# Fitting a nanobody to the alkaline shock protein YloU

A helix face made of glycine, alanine, threonine and valine offers a binder few polar side chains to hold. At this site on YloU, an alkaline shock family protein from Actinomycetes, such a face comes with arginines, histidines and a loop containing tryptophan and prolines. A binder has to cover the nonpolar surface while accommodating the charged and polar groups around it.

Target sequence: MSTIDQRHAPVNTEPMRQAFAHEAVVAMEADGDIRALGAAITVALCGHWEHDPPCPLAPHHTAAERFGAKIRLRVLFATDPAAEADVRGRIEGALARTGLNGPDGVTTRWQVHSARPSPVREDEAEHAERLVQA

Starting nanobody: QVQLQESGGGLVQAGGSLRLSCAASGSSISDNMVTWYRQAPGKQREWVATMFFGVLIKYASSVEGRFTLSRDNAKNTVYLQMNSLKPEDTAVYYCNLRDDVAGYWGQGTQVTVSS

Here is the predicted structure of the unmutated complex.
């Protein structure tokens, strides 16, 4: 927060980031690698890694928990509020793909059941702040 | 604390091969993004390849088809197999391990390709 030199904001070199969350439920075979979901999302949000970290559009973390044939996802991300819709669209686009081919020729397949915005939870607040400051 | 140790660099003639290793401790390569960058003297650092969470790999167009990224999860190590090496591949190669907030760098390993 700056209270001194913010009379005009067009030359703000610090991120104007806020924290957001997106949640999803995904069906995946029991032997599928749940890391594939996070990989797909990260590629969609950050593209090629031709620049130094962090992810320019949205620093983020994908948490995945398996419950039988279902995976529950929470994507915690930090971005400019003006970019929120773009980020959510990219997350949903990545999940709408049905799989990834891995480096050993192993294919992980999935089907999204639901995806929607979610509030940042109280137990995510510290992590969300780290993403905002990344 | 996260530490990365690159190895496998050296002097090789054009058309030759080298395999670089990036051994990590303090964090798992399968939980993170692991990237190779390279930097030649007087040039900006160039992205080479990234492994995302051990399950997806992307390559820079300049190396695709010649370089292969792989891993050994038991050794917590990522490998860069470099084939058909050219003089323009000469650089210090750096391994970077990145979580969602912070990145960690190795010291680099020199690759020199002579004609």
């Amino acid at each position: 927060m700056s209270t001194i030199d913010q009379r005009h904001a067009p030359v703000n070199t610090e991120p104007m980031r806020q924290a957001f969350a997106h949640e999803a439920v995904v069906a995946m075979e029991a032997d599928g690698d749940i890391r594939a979901l996070g990989a797909a999302i990260t590629v969609a949000l950050c593209g090629h890694w031709e620049h130094d970290p962090p992810c320019p559009l949205a620093p983020h973390h994908t948490a995945a928990e398996r419950f039988g044939a279902k995976i529950r996802l929470r994507v915690l991300f930090a971005t400019d509020p003006a970019a929120e819709a773009d980020v959510r669209g990219r997350i949903e686009g990545a999940l709408a793909r049905t799989g990834l081919n891995g480096p050993d020729g192993v294919t992980t397949r999935w089907q999204v059941h639901s995806a929607r915005p979610s509030p940042v939870r109280e137990d995510e607040a510290e992590h969300a702040e780290r993403l905002v400051q990344a | 604390q996260v530490q990365l140790q690159e190895s496998g660099g050296g002097l090789v003639q054009a058309g030759g091969s080298l395999r670089l290793s990036c051994a990590a401790s303090g964090s798992s390569i399968s939980d993170n993004m692991v990237t190779w960058y390279r930097q030649a003297p007087g040039k900006q650092r160039e992205w080479v390849a990234t492994m995302f969470f051990g399950v997806l790999i992307k390559y820079a167009s300049s190396v695709e088809g010649r370089f292969t990224l792989s891993r050994d999860n038991a050794k917590n190590t990522v490998y860069l197999q470099m084939n058909s090496l050219k003089p323009e591949d000469t650089a210090v190669y750096y391994c970077n391990l990145r979580d969602d907030v912070a990145g960690y760098w190795g010291q680099g390993t020199q690759v020199t390709v002579s004609s």

All structures and binding effects described here were computed, and none was measured in a laboratory. Residues are numbered sequentially along each chain, without an antibody numbering scheme.

In the starting model, the nanobody's first binding loop, CDR1, met target Arg35. CDR2 lay along the target helix from Arg35 to Val43, while CDR3 reached target Trp49, His61 and a second helix around His127. Each trial mutated the baseline, meaning the best design up to that point.

## Trial 1: Val55Ala + Arg98Tyr

This pair gave a worse predicted binder, so the starting design remained the baseline. In CDR2, Ala55 kept valine's contact with target Arg35 but exchanged Asp33 for Ala36. In CDR3, Arg98 had rested against target Trp49 and Pro53, whereas tyrosine met Pro54. Either shift could have been responsible.

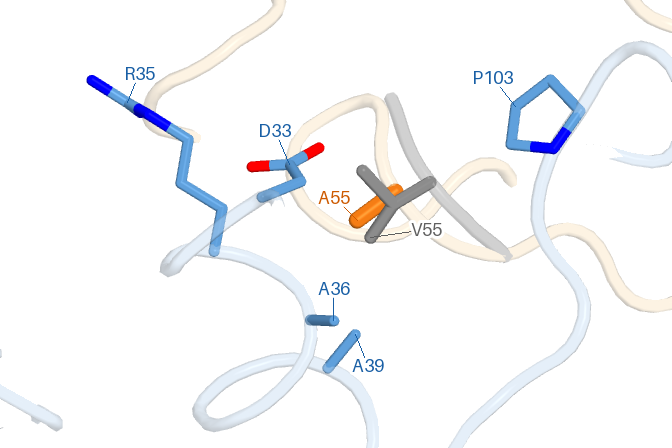
Val55Ala near target Asp33, Arg35 and Ala36, with the old side chain gray, the new one orange and target residues blue. Only one of the repeated predictions is pictured each time, with dashes for its possible hydrogen bonds; only those that persist from model to model count as bonds in the text.

## Trial 2: Phe53Ser + Asp100Asn

Owing to these mutations, the modelled complex weakened sharply. Binder Phe53 had covered target Arg35, Gly38 and Ala39, and binder Asp100 had hydrogen-bonded to target His61 and His127. The variant could not be placed reliably, so blaming the lost ring or the lost charge remained an inference.

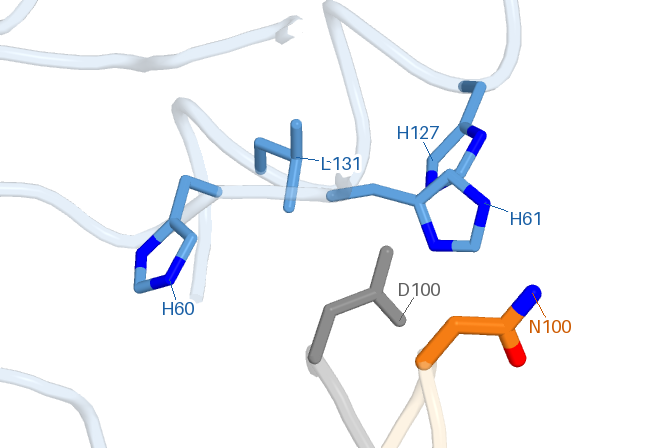
Asp100Asn laid onto the earlier design's pose, beside target His61, His127 and Leu131.

## Trial 3: Gly54Trp + Asp100Ser

With this pair introduced, predicted affinity fell steeply, and no dependable binding arrangement emerged. Gly54 in CDR2 had only grazed target Pro103. Tryptophan may have crowded or strained that loop, while serine lacked the carboxylate that Asp100 had offered the target histidines.

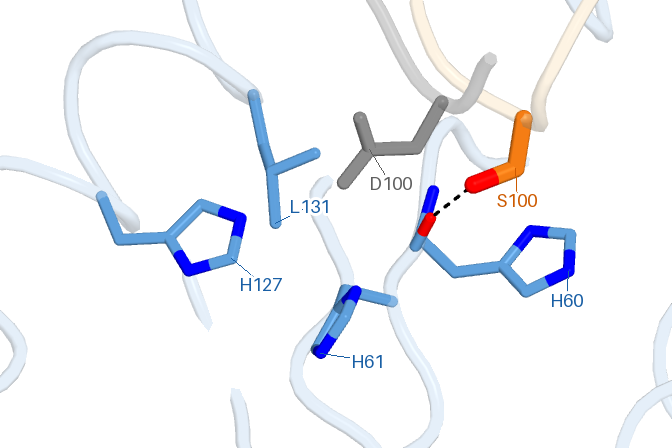
Asp100Ser with target His60, His61, His127 and Leu131.

## Trial 4: Ser30Leu + Arg98Lys

Carrying these mutations, the nanobody was predicted to attach more firmly, and both entered the baseline. In CDR1, Leu30 replaced serine's hydrogen bond to target Arg35 with packing, and binder Asp31 lost its salt bridge to that arginine. Lys98 kept target Pro53 but let go of Trp49.

Arginine has a hydrocarbon stem that can suit a leucine, which might explain the gain. The two mutations' contributions were not separated, however.

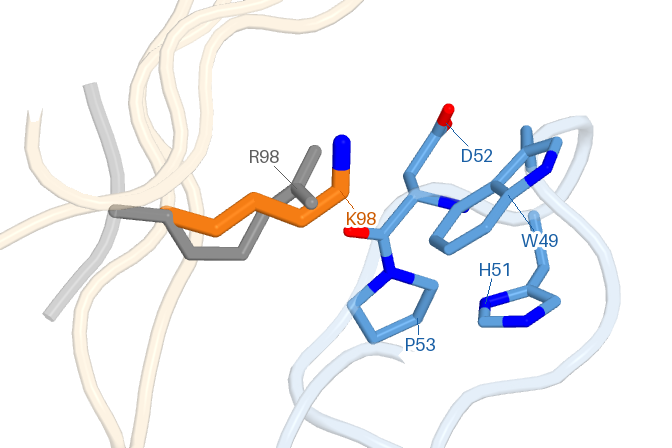
Arg98Lys beside target Trp49, Asp52 and Pro53.

## Trial 5: Phe52Met + Asp100Tyr

In this variant, computed binding was far weaker than in the baseline. Phe52 in CDR2 had spanned target Ala39, Thr42, Val43 and Trp49, and methionine retained only Val43 and Trp49. Tyr100 gave up aspartate's hydrogen bond to target His127 and contact with Leu131, settling against Thr42, Cys46, Cys55, Pro59 and His60. Touching more of the target evidently did not compensate.

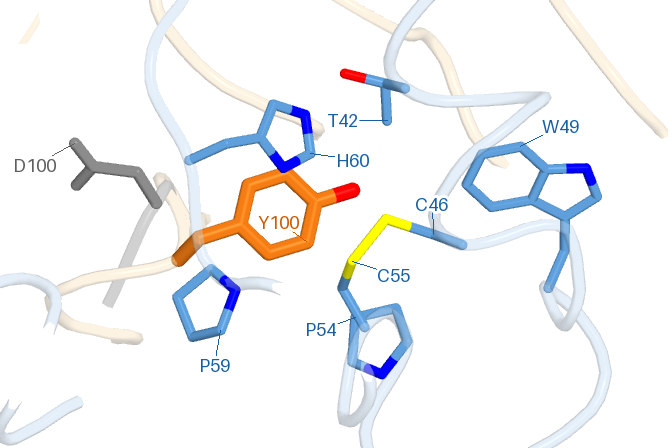
Asp100Tyr among target Thr42, Cys46, Cys55, Pro59 and His60.

## Trial 6: Lys98Arg + Val101Met

The prediction for this CDR3 pair was a much worse binder. The restored Arg98 touched target Pro53 as lysine had. Met101 kept valine's contacts with target Arg130 and Leu131 but lost Ala134. These modest differences did not explain so large a drop.

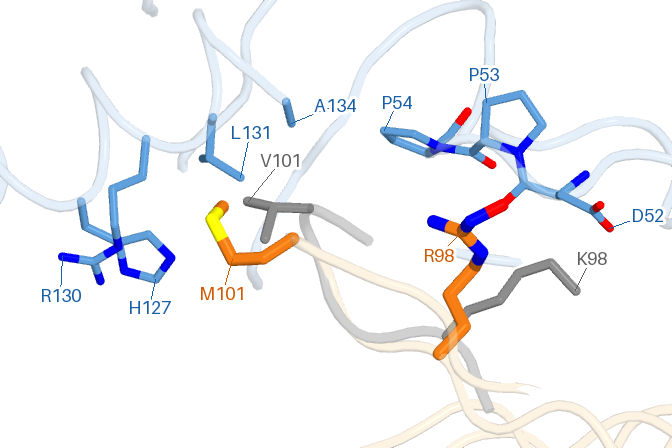
Val101Met and Lys98Arg with target Pro53, Arg130, Leu131 and Ala134.

## Trial 7: Phe53Asp + Gly103Pro

These substitutions weakened the predicted complex. Binder Phe53 had lain across target Arg35, Gly38, Ala39 and Thr42, whereas aspartate reached only Ala39, hydrogen-bonding to its backbone. That bond may have been a poor trade for the ring's coverage. Position 103 in CDR3 made no lasting target contact before or after, though proline could have altered the loop.

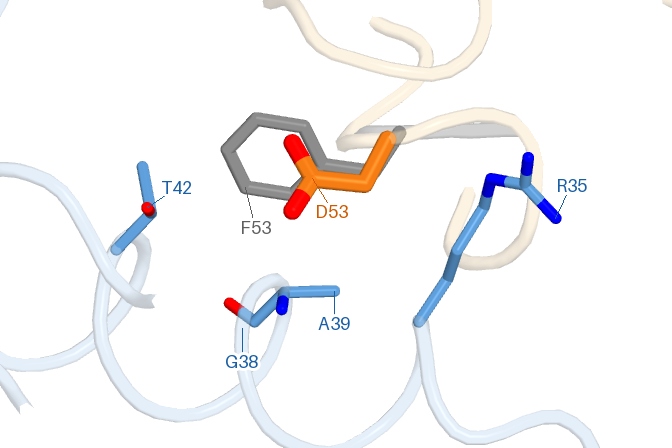
Phe53Asp with target Arg35, Gly38, Ala39 and Thr42.

## Trial 8: Asp100Thr + Gly103Ala

With these mutations in place, modelled affinity dropped heavily. Thr100 left target His127 and Leu131 for Trp49, Pro59 and His60, forming hydrogen bonds to the backbone of Cys55 and His60. Ala103 picked up target Pro53, while binder Val101 lost target Arg130 and Leu131. CDR3 appeared to have shifted off the second helix into a less favorable position.

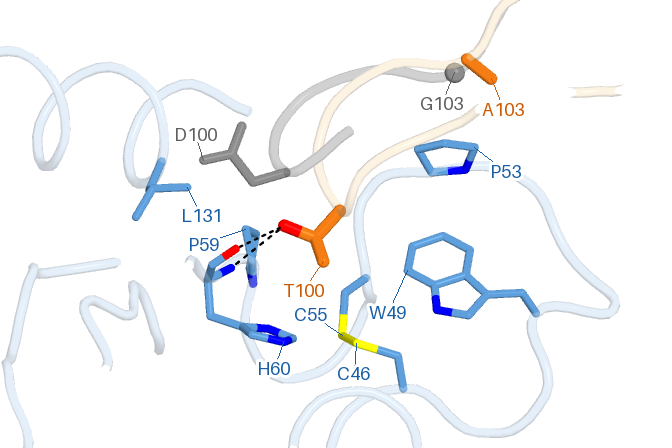
Asp100Thr and Gly103Ala with target Trp49, Pro53, Cys55, Pro59 and His60.

## Trial 9: Phe53Thr + Ala102Ile

Bearing this pair, the nanobody was expected to hold far less firmly. Thr53 touched target Arg35 and hydrogen-bonded to its backbone, but lost the ring's contacts with Gly38, Ala39 and Thr42. In CDR3, Ile102 merely brushed target Pro53, where alanine had made no regular contact. Reduced coverage of the helix was again a plausible cost.

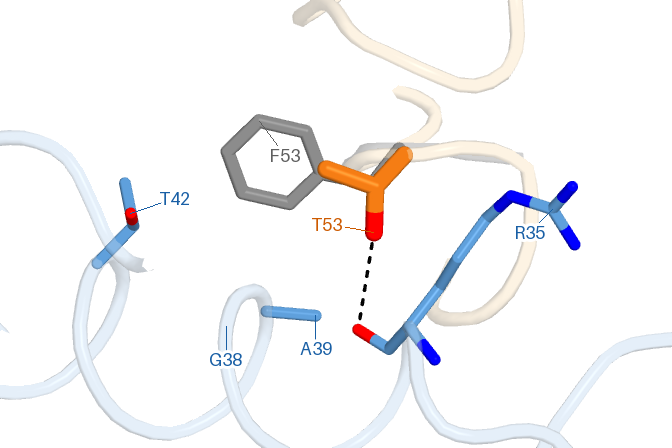
Phe53Thr beside target Arg35, Gly38, Ala39 and Thr42.

## Trial 10: Phe53Val + Val55Asp

Predicted binding in this variant was much weaker than in the baseline, with no trustworthy geometry to inspect. Valine removed the aromatic ring from binder position 53. Val55 had sat against target Asp33 and Arg35, so an aspartate there may have been repelled by Asp33 despite the nearby arginine.

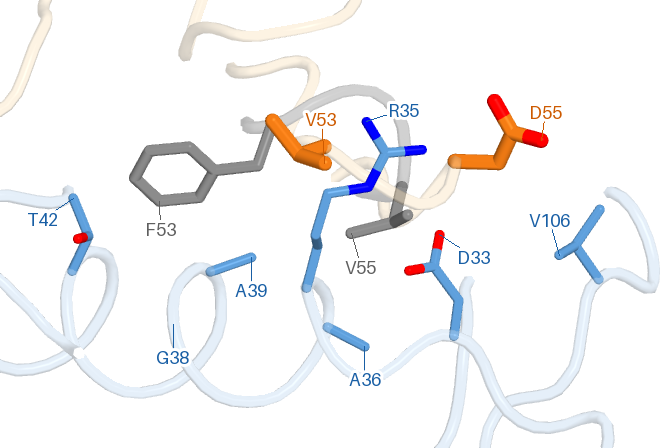
Val55Asp and Phe53Val with target Asp33, Arg35, Gly38 and Ala39.

## Trial 11: Leu30Ala + Phe52Arg

The result was a far worse predicted binder, whose position on the target was uncertain. Alanine shortened the side chain that had leaned on target Arg35. Arg52 brought a charge to where phenylalanine had met target Ala39, Thr42, Val43 and Trp49, a largely nonpolar patch that probably accommodated it poorly.

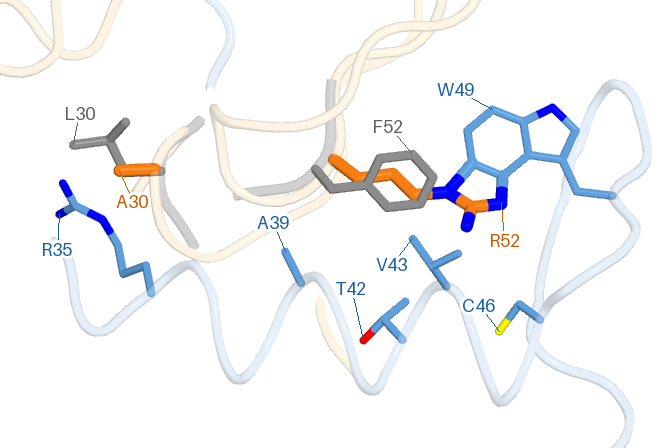
Phe52Arg and Leu30Ala with target Arg35, Thr42, Val43 and Trp49.

## Trial 12: Leu30Glu + Phe53Tyr

After these mutations, the modelled complex stayed about as strong as before, and the baseline was kept. Glu30 rested against target Arg35 as leucine had. Tyr53 lost target Arg35 but still covered Gly38, Ala39 and Thr42, adding a hydrogen bond to Thr42. Binder Met33 and Tyr37 also gained contact with target Trp49.

Glycine and alanine leave a shallow surface on a helix, and keeping a flat ring over it may have been why this pair was tolerated.

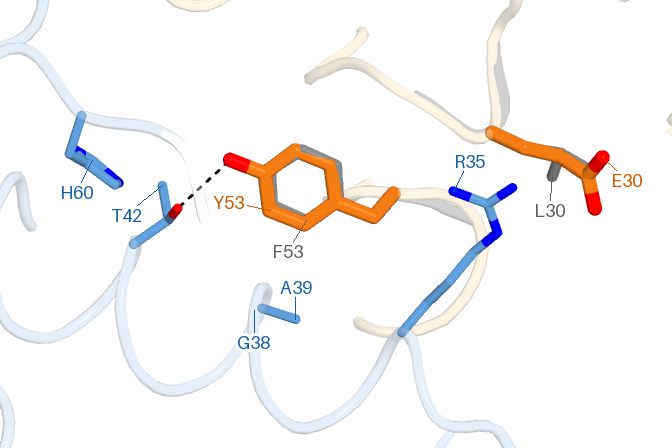
Phe53Tyr and Leu30Glu with target Arg35, Gly38, Ala39 and Thr42.

## Trial 13: Leu56His + Ala102Asn

With this pair introduced, predicted affinity rose, and the variant became the baseline. In CDR2, His56 preserved leucine's contact with target Leu100 and added a hydrogen bond to the backbone of target Asn101. Binder Asn102, like alanine, had no consistent target partner, and binder Val101 lost target Leu131.

Histidine's ability to pack and hydrogen-bond at once was the most visible explanation, although Asn102 could have helped indirectly.

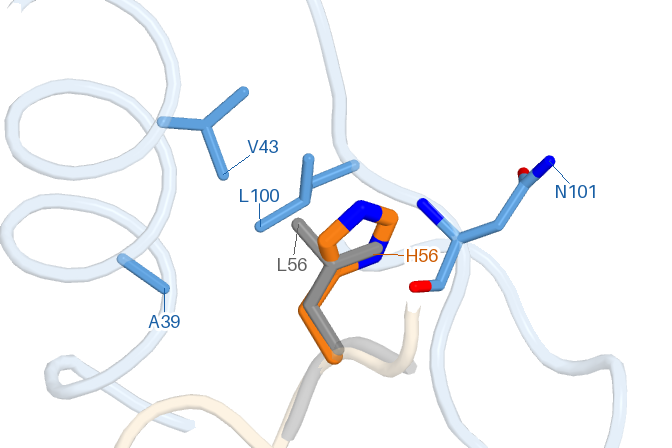
Leu56His near target Ala39, Val43, Leu100 and Asn101.

## Trial 14: Leu30Thr + Phe53Ile

Carrying these mutations, the nanobody was predicted to attach much less firmly. Leu30 had both packed against target Arg35 and hydrogen-bonded to it through the backbone, whereas Thr30 offered only hydrogen bonding. Ile53 retained just target Ala39, suggesting that a branched nonpolar group was no substitute for a ring. Binder Val55 and Asp100 also lost target Asp33 and His61, respectively.

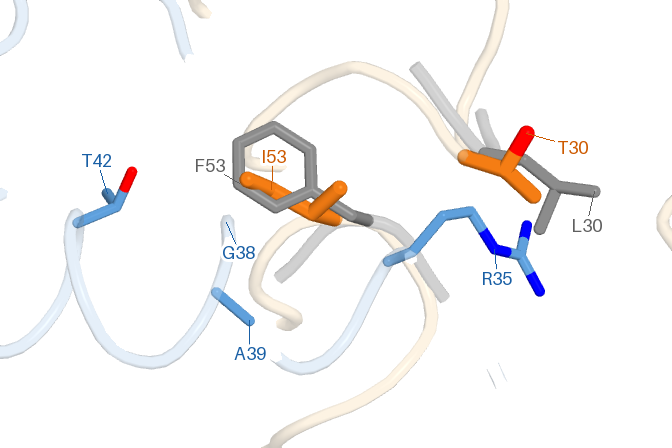
Phe53Ile and Leu30Thr with target Arg35, Gly38, Ala39 and Thr42.

## Trial 15: Phe52Lys + Val55Gln

This variant's computed hold on the target was far weaker than the baseline's, and its placement was unresolved. Lysine, like arginine earlier, put a charge where Phe52 had met target Thr42, Val43 and Trp49. That probably hurt, though the longer, polar Gln55 may also have fitted badly beside target Asp33 and Arg35.

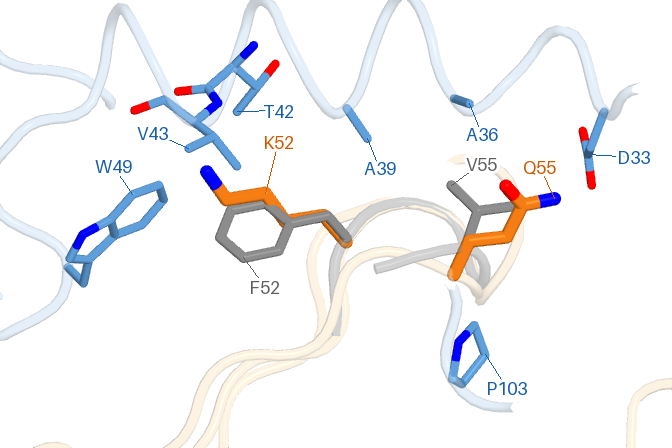
Phe52Lys and Val55Gln laid onto the earlier design's pose, with target Asp33, Thr42, Val43 and Trp49.

## Trial 16: Lys58Glu + Gly103Ser

This pair made a better predicted binder and was carried forward. Lys58 in CDR2 had lain against target Trp49, while glutamate only skimmed Val43. Ser103, like glycine, formed no persistent target contact. Elsewhere, binder Met33 gained target Trp49 and binder Phe52 gained target Ala39. The neighbors may have settled more snugly, since the new residues' own contacts did not explain the gain.

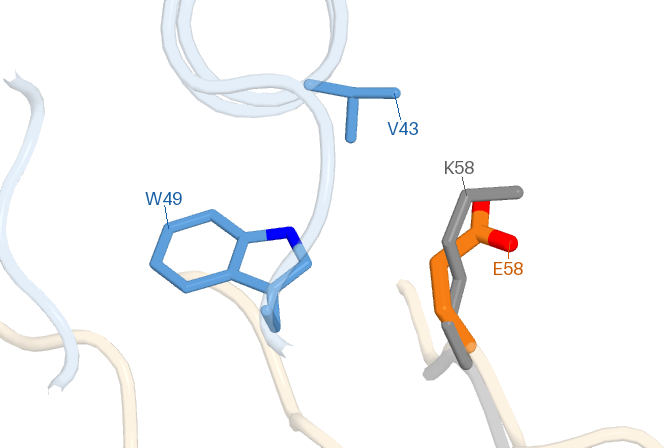
Lys58Glu beside target Val43 and Trp49.

## Trial 17: Phe52Asp + Val101Gly

Owing to this pair, the predicted complex weakened greatly and had no well-defined arrangement. Aspartate replaced the ring that had spanned target Ala39, Thr42, Val43 and Trp49, and glycine removed the side chain touching target Arg130. Negative charge seemed no more welcome at binder position 52 than positive charge, although a looser CDR3 could have contributed.

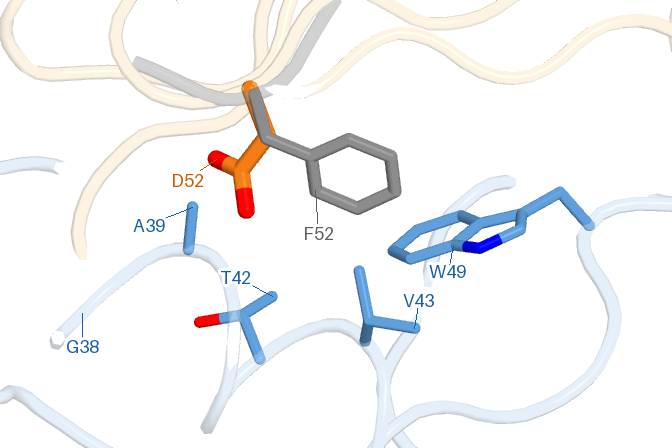
Phe52Asp laid onto the earlier design's pose, with target Ala39, Thr42, Val43 and Trp49.

## Trial 18: Phe53Ile + Val55Asp

With these substitutions, computed affinity fell sharply, leaving the baseline unchanged. The new contacts could not be established. As in trial 10, likely causes were the missing ring over target Arg35, Gly38 and Ala39 and the acid introduced beside target Asp33.

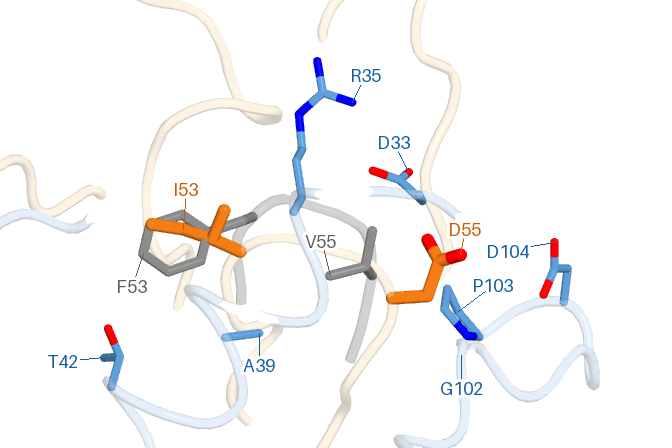
Phe53Ile and Val55Asp laid onto the earlier design's pose, with target Asp33, Arg35, Ala39 and Thr42.

## The resulting design: Ser30Leu + Leu56His + Lys58Glu + Arg98Lys + Ala102Asn + Gly103Ser

The best design came from trial 16 and included the mutations kept in trials 4 and 13. It was predicted to bind far better than the starting nanobody, and its interface was modelled with confidence.

Final sequence: QVQLQESGGGLVQAGGSLRLSCAASGSSILDNMVTWYRQAPGKQREWVATMFFGVHIEYASSVEGRFTLSRDNAKNTVYLQMNSLKPEDTAVYYCNLKDDVNSYWGQGTQVTVSS

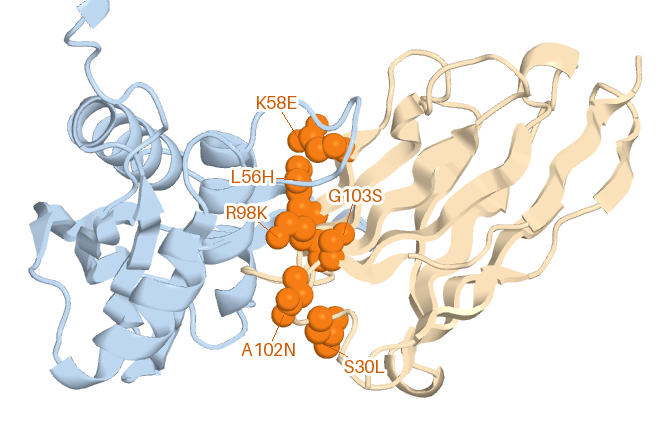
The whole final complex, with the target pale blue, the binder pale orange and side chains that differ from the start as orange spheres.

## What this target wants from a binder

The predictions favored aromatic rings at binder positions 52 and 53. Phe52 joined the target's Ala39, Thr42 and Val43 to Trp49, while Phe53 covered target Arg35, Gly38 and Ala39. Tyrosine was the only replacement at 53 seen in a variant that held level. In CDR3, they favored Asp100 against target His61, His127 and Leu131, with Val101 beside target Arg130.

Around this core, the preferred design used nonpolar Leu30 and Val55 against target Arg35, His56 to reach the backbone of target Asn101, and Lys98 against target Pro53 and Pro54. Its framework added a salt bridge from Arg45 to target Asp52 and packing from Trp47 onto target Trp49. Polar residues at binder positions 58, 102 and 103 accompanied gains despite little direct contact.

Because mutations came in pairs, these preferences remained inferences. Taken together, the predictions argued against charge at binder position 52, nonaromatic residues at 53, an acid at 55 and replacing Asp100. They favored new hydrogen bonds where the residue making them also kept its existing packing.